# Changing an antibody Fv against an acyltransferase

The target is an acyltransferase: MIEDDVVIGPNVTLIGASHKKEDIAKYGKVVTTTKGKITVKKGSWIGAGSIILPNVTIHEGAVVGAGAVVTKDVEPYTIVAGVPARKIGVVK

The starting Fv, numbered sequentially along each chain: VH: QVQLQQSGPGLVKPSGTLSLTCAVSGASDPGDAWGSWVRQSPGRGLEWIGGIVYAGITFYSPSLKSRVTMSVDQPKNQFSLHLTSVTAADTAVYYCARYDDIDSYWGQGTLVTVSS VL: DIQLTQSPSSLSVSVGDRVTITCRASQAILIVLAWYQQKPGKAPKLLLYAGDYLASGVPSRFSGSGSGTDFTLTISSLQPEDFATYYCQHYNKVHFFGGGTKVEIK

This is the structural model for those sequences.
């Protein structure tokens, strides 16, 4: 599920249980699986080329750096980067 | 608690293929076999070989990518390394590893010797 | 490719000493840098990530600093269990390790 006011960069891959083709067309590549949903909360930003694993919630106002692989939930207003994505700071 | 158990032969002939498997247990997201391989030799220290994420998405060390493949067996919760055309320079201790946001989990290590 | 140069390659130190290890990247890597500890016969263990965040269960005598190209691991008061080899790592899509710094008893 992807909320409003989310910015998703190009070539982002969402690996999750998605049944809606409109999400695929709007937000880049989605790999559908039975493993669980991805949730992207409002005001968050997902950088280009990132990969989001199943059962991950990107919380409100979170920022995912370009090229990151997100394996765990990202806390609200938190900046993560790397492979795996780890906290590097907070949104001011 | 996440645990990684390695398996595979410790002796490989020159020009052959090194094959290792890492079984993942105790993960909070069971059924997803993702991780990486790192090797270590006395003259070279730690060397990242590559990583595999869910659904076969792979990243390989540029120096090894022509000889390396990784795969996942999701039903068995295992991921594997294949390194082809091995030489004595590939003799090392091989570790599988799984990183998360605040920690890392490693297999026990497998000494692989490339010898006739 | 990114090269990580650690210095020094080895240290001879005593329990209680302040230890400083440096890691220099060949180009800017922001703060996507981790530190690992490895004891003989054991797998590496994550100590720090993002330059200065402690991994789970790591004692507070370990700290990190730096950004861009120059990073430092500090052990404020060396303990007997801290004799080990320390590696820095850049952990983006392609990972790179430094050459290691062996911290050994004087």

All structures and binding outcomes here come from computational prediction and scoring, not from laboratory measurement.

## Variant 1

Heavy-chain p.Tyr54Leu in CDR-H2 with light-chain p.Tyr91Thr in CDR-L3 is predicted to bind far worse than the starting design, which remains the current lead. Heavy-chain Tyr54 rests on target Ile15, while light-chain Tyr91 lies against target Gly82 and Arg86 and shares a backbone hydrogen bond with Val83. The variant cannot be placed reliably on the target. Smaller side chains may leave gaps where the rings sit, but either change could be responsible.

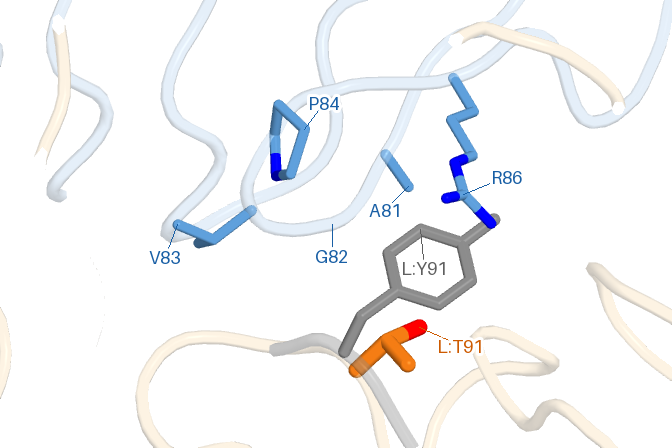
Light-chain p.Tyr91Thr, with the old side chain in gray, the new one in orange, and target residues including Gly82, Val83 and Arg86 in blue. Here and below, any dashes link polar atoms that lie close in one sampled model; the text counts only contacts that most of the models share.

## Variant 2

Heavy-chain p.Asp103Gln in CDR-H3 with light-chain p.Lys93Phe in CDR-L3 is expected to reduce affinity and is dropped. Gln103 loses the aspartate's faint contact with target Arg86. Lys93 fits against target Gly67, whereas phenylalanine only grazes Gly67 and Val83. Heavy-chain Ile57 also leaves target Ile51, so several small losses may add up.

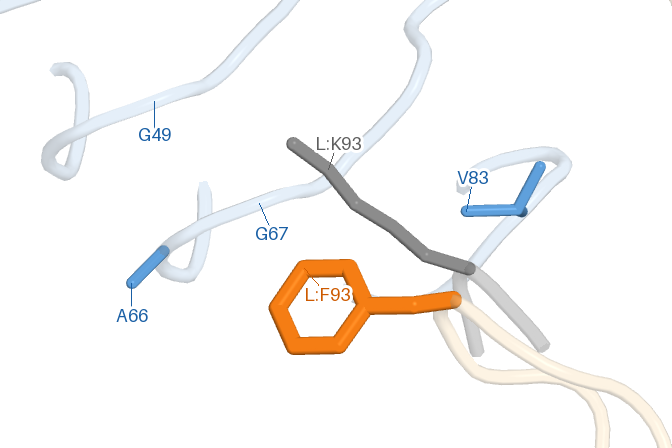
Light-chain p.Lys93Phe near target Ala66, Gly67 and Val83.

## Variant 3

Heavy-chain p.Ala55Gly in CDR-H2 is predicted to impair binding, so alanine stays. Neither residue touches the target consistently, and contacts do not explain the result. Glycine allows more backbone freedom, which might loosen the loop carrying heavy-chain Tyr54 and Ile57.

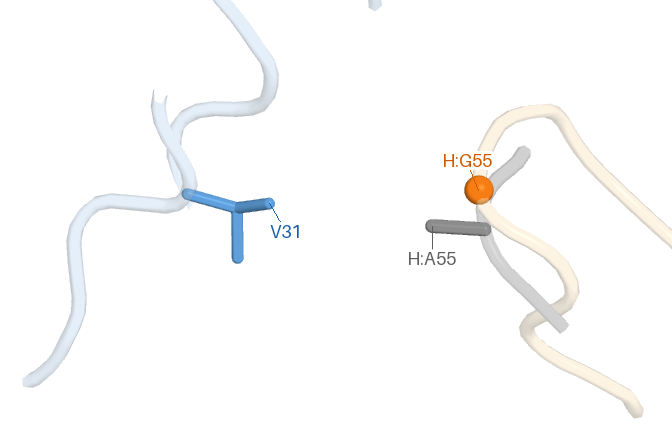
Heavy-chain p.Ala55Gly with target Val31.

## Variant 4

With heavy-chain p.Ile57Lys in CDR-H2 and light-chain p.Ala50Glu in CDR-L2, the modelled interface deteriorates sharply, and the pair is discarded. In the current lead, heavy-chain Ile57 meets target Ile51 and light-chain Ala50 meets target Ile88. No dependable binding geometry emerges for the variant. Both changes put a charge at a hydrophobic contact, where shedding water is probably costly, although their effects cannot be separated.

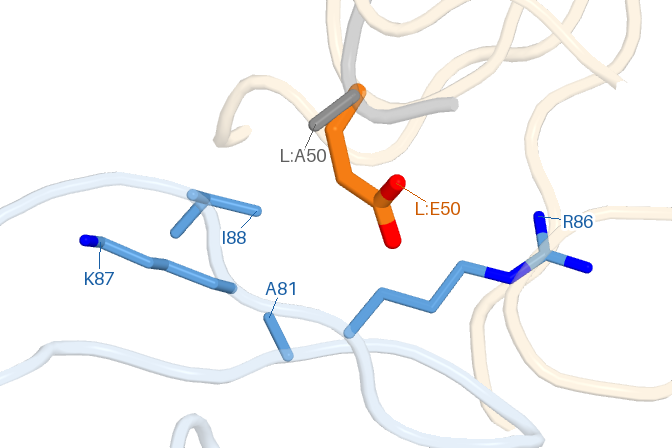
Light-chain p.Ala50Glu among target Ala81, Arg86, Lys87 and Ile88.

## Variant 5

Heavy-chain p.Asp101Trp in CDR-H3 with light-chain p.Lys93Tyr is far inferior by the score, and neither is kept. Asp101 originally lies against target Lys72, and Lys93 against target Gly67. The new complex is too uncertain to interpret. Bulky rings may fit these sites poorly, and tryptophan also removes a negative charge beside a target lysine.

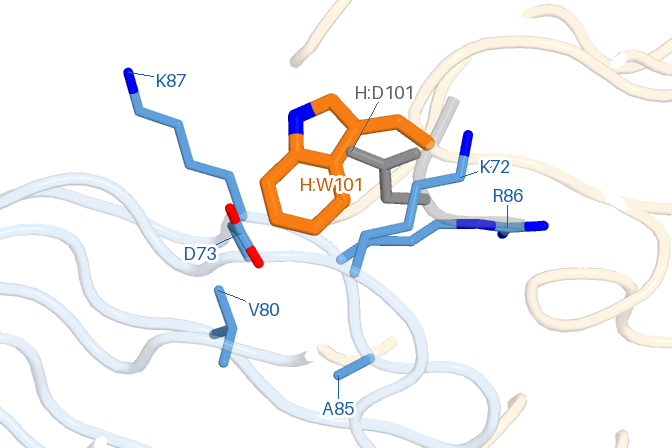
Heavy-chain p.Asp101Trp near target Lys72, Ala85 and Arg86.

## Variant 6

Heavy-chain p.Ser28Asn and p.Pro30Val, both in CDR-H1, leave predicted binding about the same and are not retained. Neither position has a lasting target contact before or after, which may explain the tolerance. Heavy-chain Asp100 gains contact with target Lys72, without evident benefit.

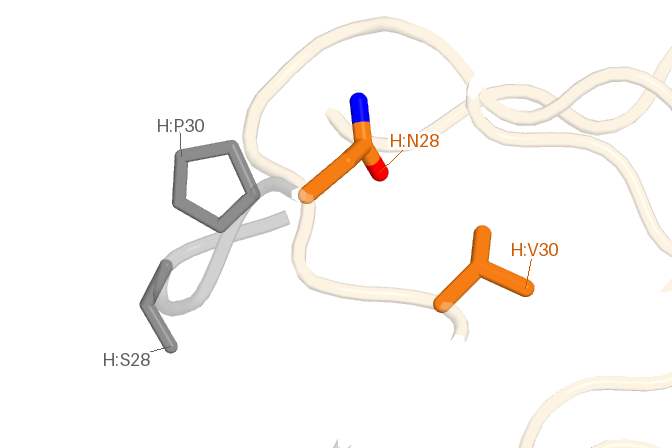
Heavy-chain p.Ser28Asn and p.Pro30Val, with the old binder overlaid on the new pose and no target residue near enough to draw.

## Variant 7

Light-chain p.Ile31Pro in CDR-L1 is predicted to bind about as well as the current lead, which stands. Proline, also nonpolar, preserves the contact with target Ile88. Heavy-chain Trp34 now reaches target Val83, and light-chain Val32 reaches target Gly82. Added contacts evidently do not guarantee a better prediction.

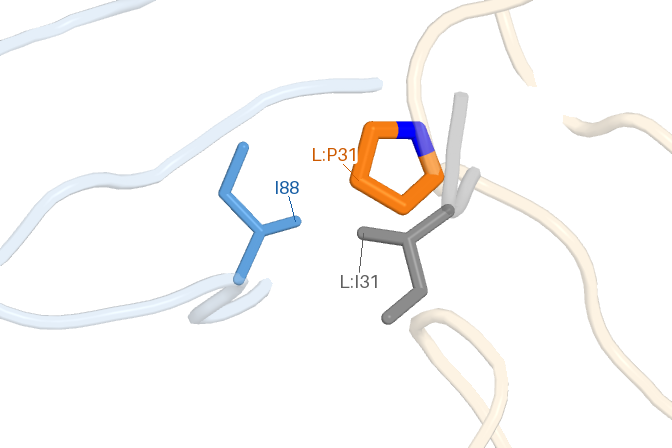
Light-chain p.Ile31Pro beside target Ile88.

## Variant 8

Heavy-chain p.Gly56Asp in CDR-H2 with light-chain p.Asn92Gly in CDR-L3 is predicted to improve binding, and this variant becomes the current lead. Heavy-chain position 56 has no consistent target contact in either form. Light-chain Asn92 skims target Gly67, Gly82 and Val83, while glycine skims only Val83. The contacts offer no clear explanation. Glycine might ease the backbone beside light-chain Tyr91, but the gain could equally come from the aspartate.

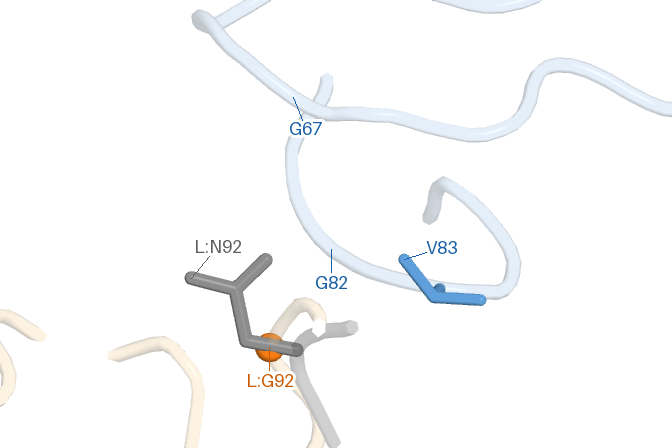
Light-chain p.Asn92Gly near target Gly67, Gly82 and Val83.

## Variant 9

Heavy-chain p.Asp32Lys in CDR-H1 is expected to leave affinity essentially unchanged and is set aside. Aspartate only brushes target Leu53 and Pro54. The longer lysine lies along Leu53 and hydrogen bonds to the target backbone at Pro54 and Thr71. These bonds may merely repay the cost of displacing water and immobilizing a flexible side chain.

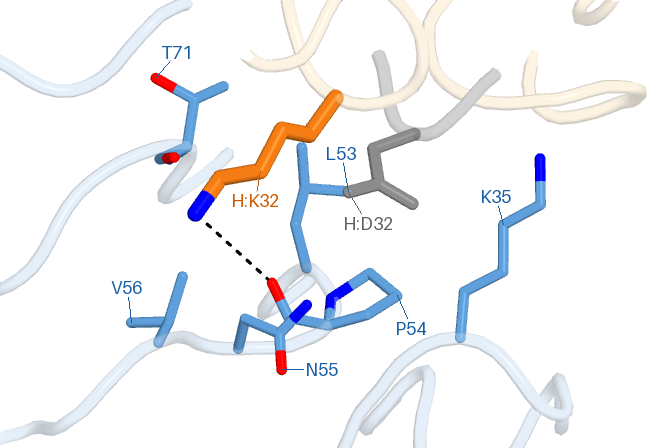
Heavy-chain p.Asp32Lys with target Leu53, Pro54 and Thr71.

## Variant 10

Heavy-chain p.Ile102Phe in CDR-H3 with light-chain p.Ala34Ser in CDR-L1 is predicted to bind worse and is dropped. Neither residue at heavy-chain position 102 engages the target steadily, and serine loses alanine's marginal contact with target Arg86. That difference explains little, so disturbed packing within the Fv is a possibility.

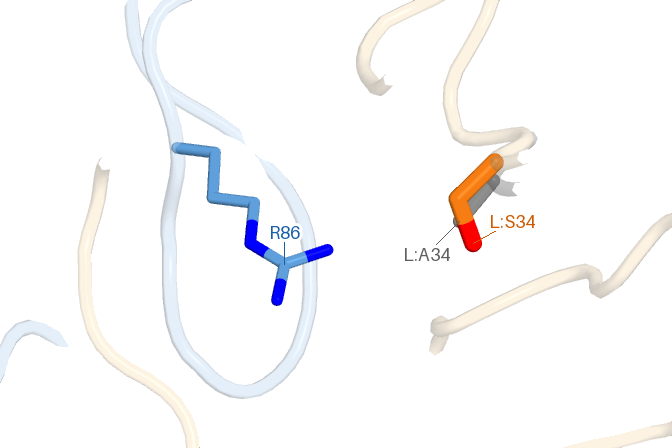
Light-chain p.Ala34Ser with target Arg86.

## Variant 11

Light-chain p.Ile31Lys is expected to enhance affinity and joins the current lead. Lysine keeps this CDR-L1 position against target Ile88, and heavy-chain Trp34 gains contact with target Pro84. As the only change, lysine earns the credit, though the mechanism is uncertain. Its hydrocarbon stem may cover Ile88 while its charged tip stays in water, a combination that neither isoleucine nor proline offers.

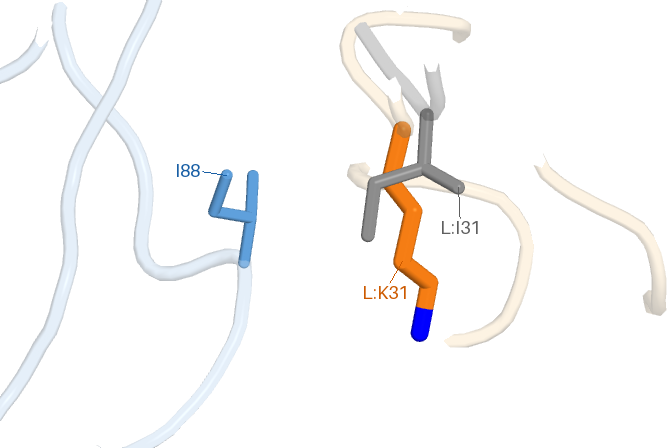
Light-chain p.Ile31Lys beside target Ile88.

## Variant 12

Heavy-chain p.Phe59Val in CDR-H2 with heavy-chain p.Asp101Glu is comparable by the score, so the current lead stands. Valine gives up phenylalanine's contacts with target Ile51 and Val69, although heavy-chain Val53 picks up Ile51. Where Asp101 meets target Lys72, Glu101 lies against target Arg86 and forms a backbone hydrogen bond to it. Gains and losses may cancel.

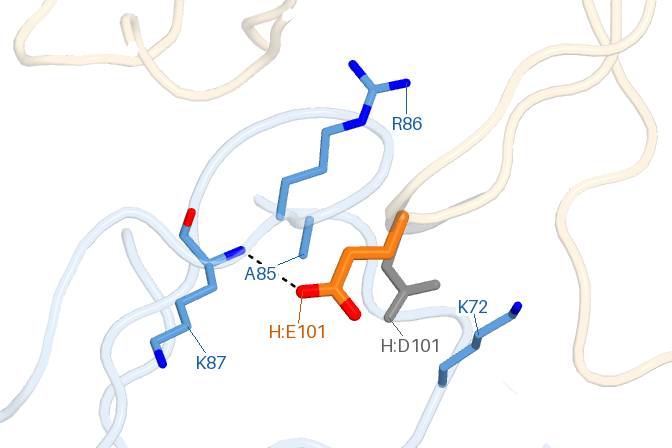
Heavy-chain p.Asp101Glu near target Lys72 and Arg86.

## Variant 13

With heavy-chain p.Tyr99Glu in CDR-H3 and light-chain p.Tyr53Asn in CDR-L2, the modelled interface improves, and both changes enter the current lead. Glu99 retains tyrosine's contact with target Pro84 and adds a salt bridge to target Arg86. Asn53 only grazes target Lys87, where the larger tyrosine rests more fully. Elsewhere, heavy-chain Ile57 gains contact with target Ile15, heavy-chain Asp100 with target Lys72, and light-chain Leu30 with target Ile88. Charge pairing is a plausible contributor, but neither change is tested alone.

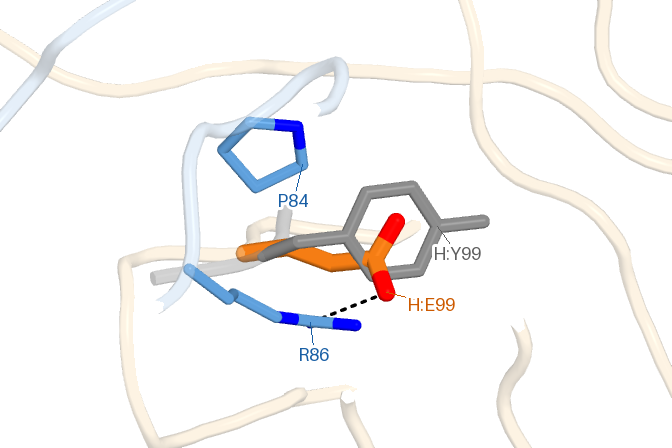
Heavy-chain p.Tyr99Glu with target Pro84 and Arg86.

## Variant 14

Heavy-chain p.Trp34Leu in CDR-H1 with light-chain p.Lys31Arg makes little difference to predicted binding and is not adopted. Leucine keeps tryptophan's contact with target Val83 but loses Pro84. Arginine, long and positive like lysine, stays against target Ile88. In the heavy chain, Glu99 loses its salt bridge and Asp100 its packing against target Lys72, while Asp103 gains a backbone hydrogen bond to target Arg86 that may compensate.

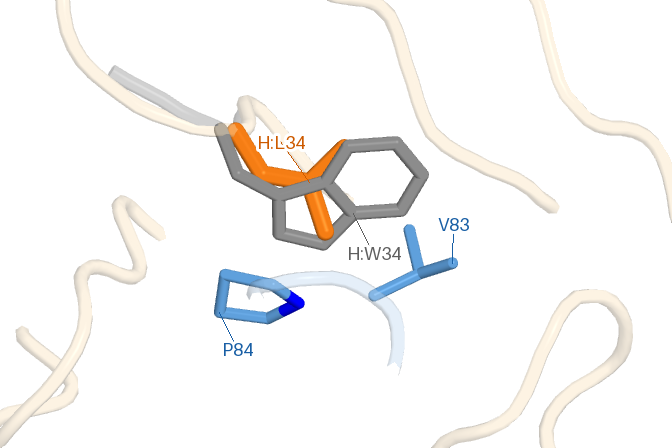
Heavy-chain p.Trp34Leu beside target Val83 and Pro84.

## Variant 15

Heavy-chain p.Asp32Lys, now paired with light-chain p.Lys93Gln, is predicted to bind much like the current lead, which is kept. Lys32 replaces aspartate's glancing contacts with a hydrogen bond to the backbone of target Pro54. Gln93 sits against target Gly67 and bonds to its backbone, whereas Lys93 by now only brushes Gly67 and Val83. Heavy-chain Asp100 also gains a salt bridge to target Lys72. Again, the new polar bonds may do little more than replace bonds to water.

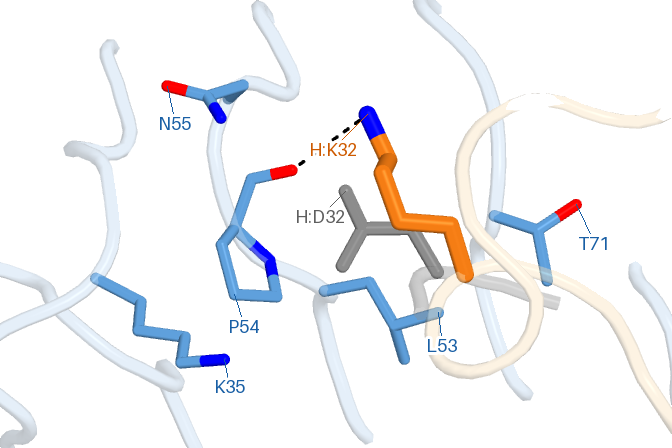
Heavy-chain p.Asp32Lys near target Lys35, Leu53, Pro54 and Thr71.

## Variant 16

Heavy-chain p.Val53Met in CDR-H2 with light-chain p.Lys31Phe is inferior by the score and is discarded. Both positions keep their partners: target Leu53 and Val69 for methionine, and target Ile88 for phenylalanine. Light-chain Leu30, however, loses Ile88. The ring may crowd its neighbour or forfeit the advantage of lysine, but the longer methionine could also contribute.

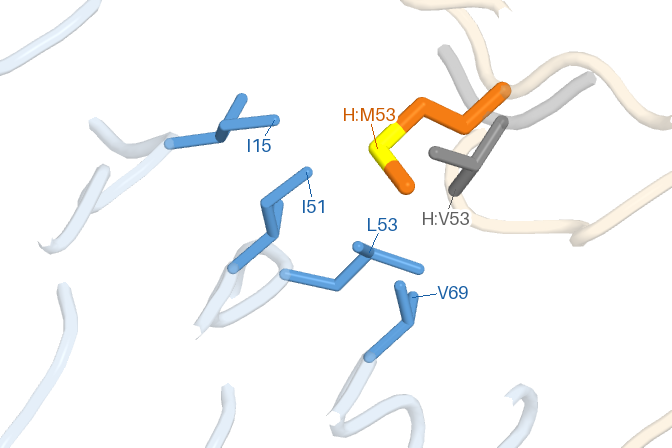
Heavy-chain p.Val53Met among target Ile15, Ile51, Leu53 and Val69.

## Variant 17

Heavy-chain p.Trp34Leu and p.Gly35Lys, adjacent in CDR-H1, leave expected affinity about level and are not carried forward. This time leucine keeps both of tryptophan's partners, target Val83 and Pro84, while position 35 has no regular target contact either way. Heavy-chain Glu99 loses its salt bridge to target Arg86, and heavy-chain Asp103 gains a backbone hydrogen bond there. Heavy-chain Asp100 trades packing for a salt bridge with target Lys72. CDR-H3 seems to have several comparable ways of meeting these basic residues.

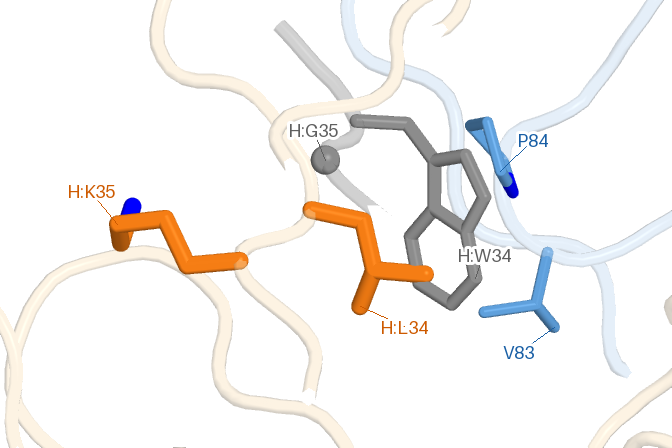
Heavy-chain p.Trp34Leu and p.Gly35Lys with target Val83 and Pro84.

## Variant 18

Heavy-chain p.Val53Ile is roughly equivalent by the score, so valine stays. Isoleucine preserves the contacts with target Leu53 and Val69 and extends to Ile51. This hydrophobic patch appears to accommodate the extra carbon without rewarding it.

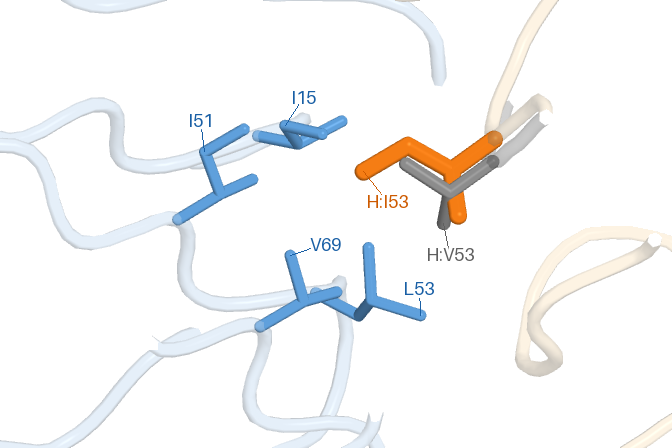
Heavy-chain p.Val53Ile among target Ile15, Ile51, Leu53 and Val69.

## The final design

The best design is variant 13, predicted to bind far better than the start, with a confidently modelled interface. It carries heavy-chain p.Gly56Asp and p.Tyr99Glu, and light-chain p.Ile31Lys, p.Tyr53Asn and p.Asn92Gly.

Its sequence: VH: QVQLQQSGPGLVKPSGTLSLTCAVSGASDPGDAWGSWVRQSPGRGLEWIGGIVYADITFYSPSLKSRVTMSVDQPKNQFSLHLTSVTAADTAVYYCAREDDIDSYWGQGTLVTVSS VL: DIQLTQSPSSLSVSVGDRVTITCRASQAILKVLAWYQQKPGKAPKLLLYAGDNLASGVPSRFSGSGSGTDFTLTISSLQPEDFATYYCQHYGKVHFFGGGTKVEIK

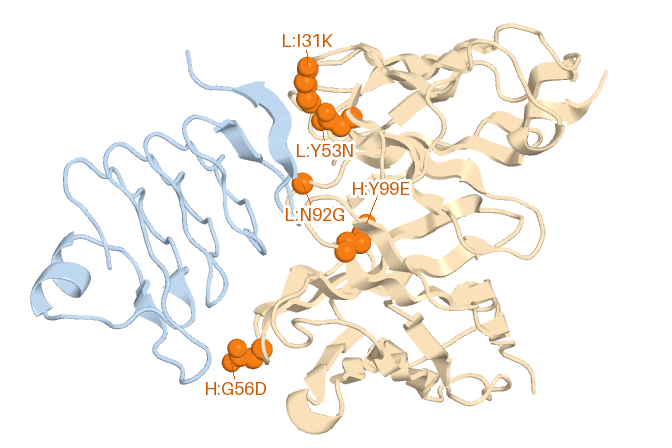
The final complex, with the target in pale blue, the binder in pale orange and side chains that differ from the start as orange spheres.

## What this target wants from a binder

The predictions favor hydrophobic cover for target Ile15, Ile51, Leu53 and Val69, supplied by heavy-chain Val53, Tyr54, Ile57 and Phe59. Tyr54 also meets target Lys35 and hydrogen bonds to Thr33. Valine and isoleucine serve equally at heavy-chain position 53.

Along target Gly82 to Arg86, they favor keeping light-chain Tyr91 and His95, which bond to the Val83 backbone, and light-chain Tyr49 against Arg86. Tryptophan or leucine at heavy-chain position 34 covers target Val83. Acidic residues at heavy-chain positions 99 to 101 suit target Lys72 and Arg86, although no single salt bridge appears essential.

Around target Ile88, the favored arrangement is light-chain Leu30, a small Ala50 and a long, positive side chain at position 31. Lysine there is the only change that improves predicted binding when tested alone.

The predictions argue against glycine at heavy-chain position 55. With less certainty, because the changes come in pairs, they also disfavor shrinking heavy-chain Tyr54 and light-chain Tyr91, placing charges at heavy-chain 57 and light-chain 50, and introducing aromatic rings at heavy-chain 101 or 102 or light-chain 31 or 93. Extra hydrogen bonds from heavy-chain position 32 bring no predicted advantage.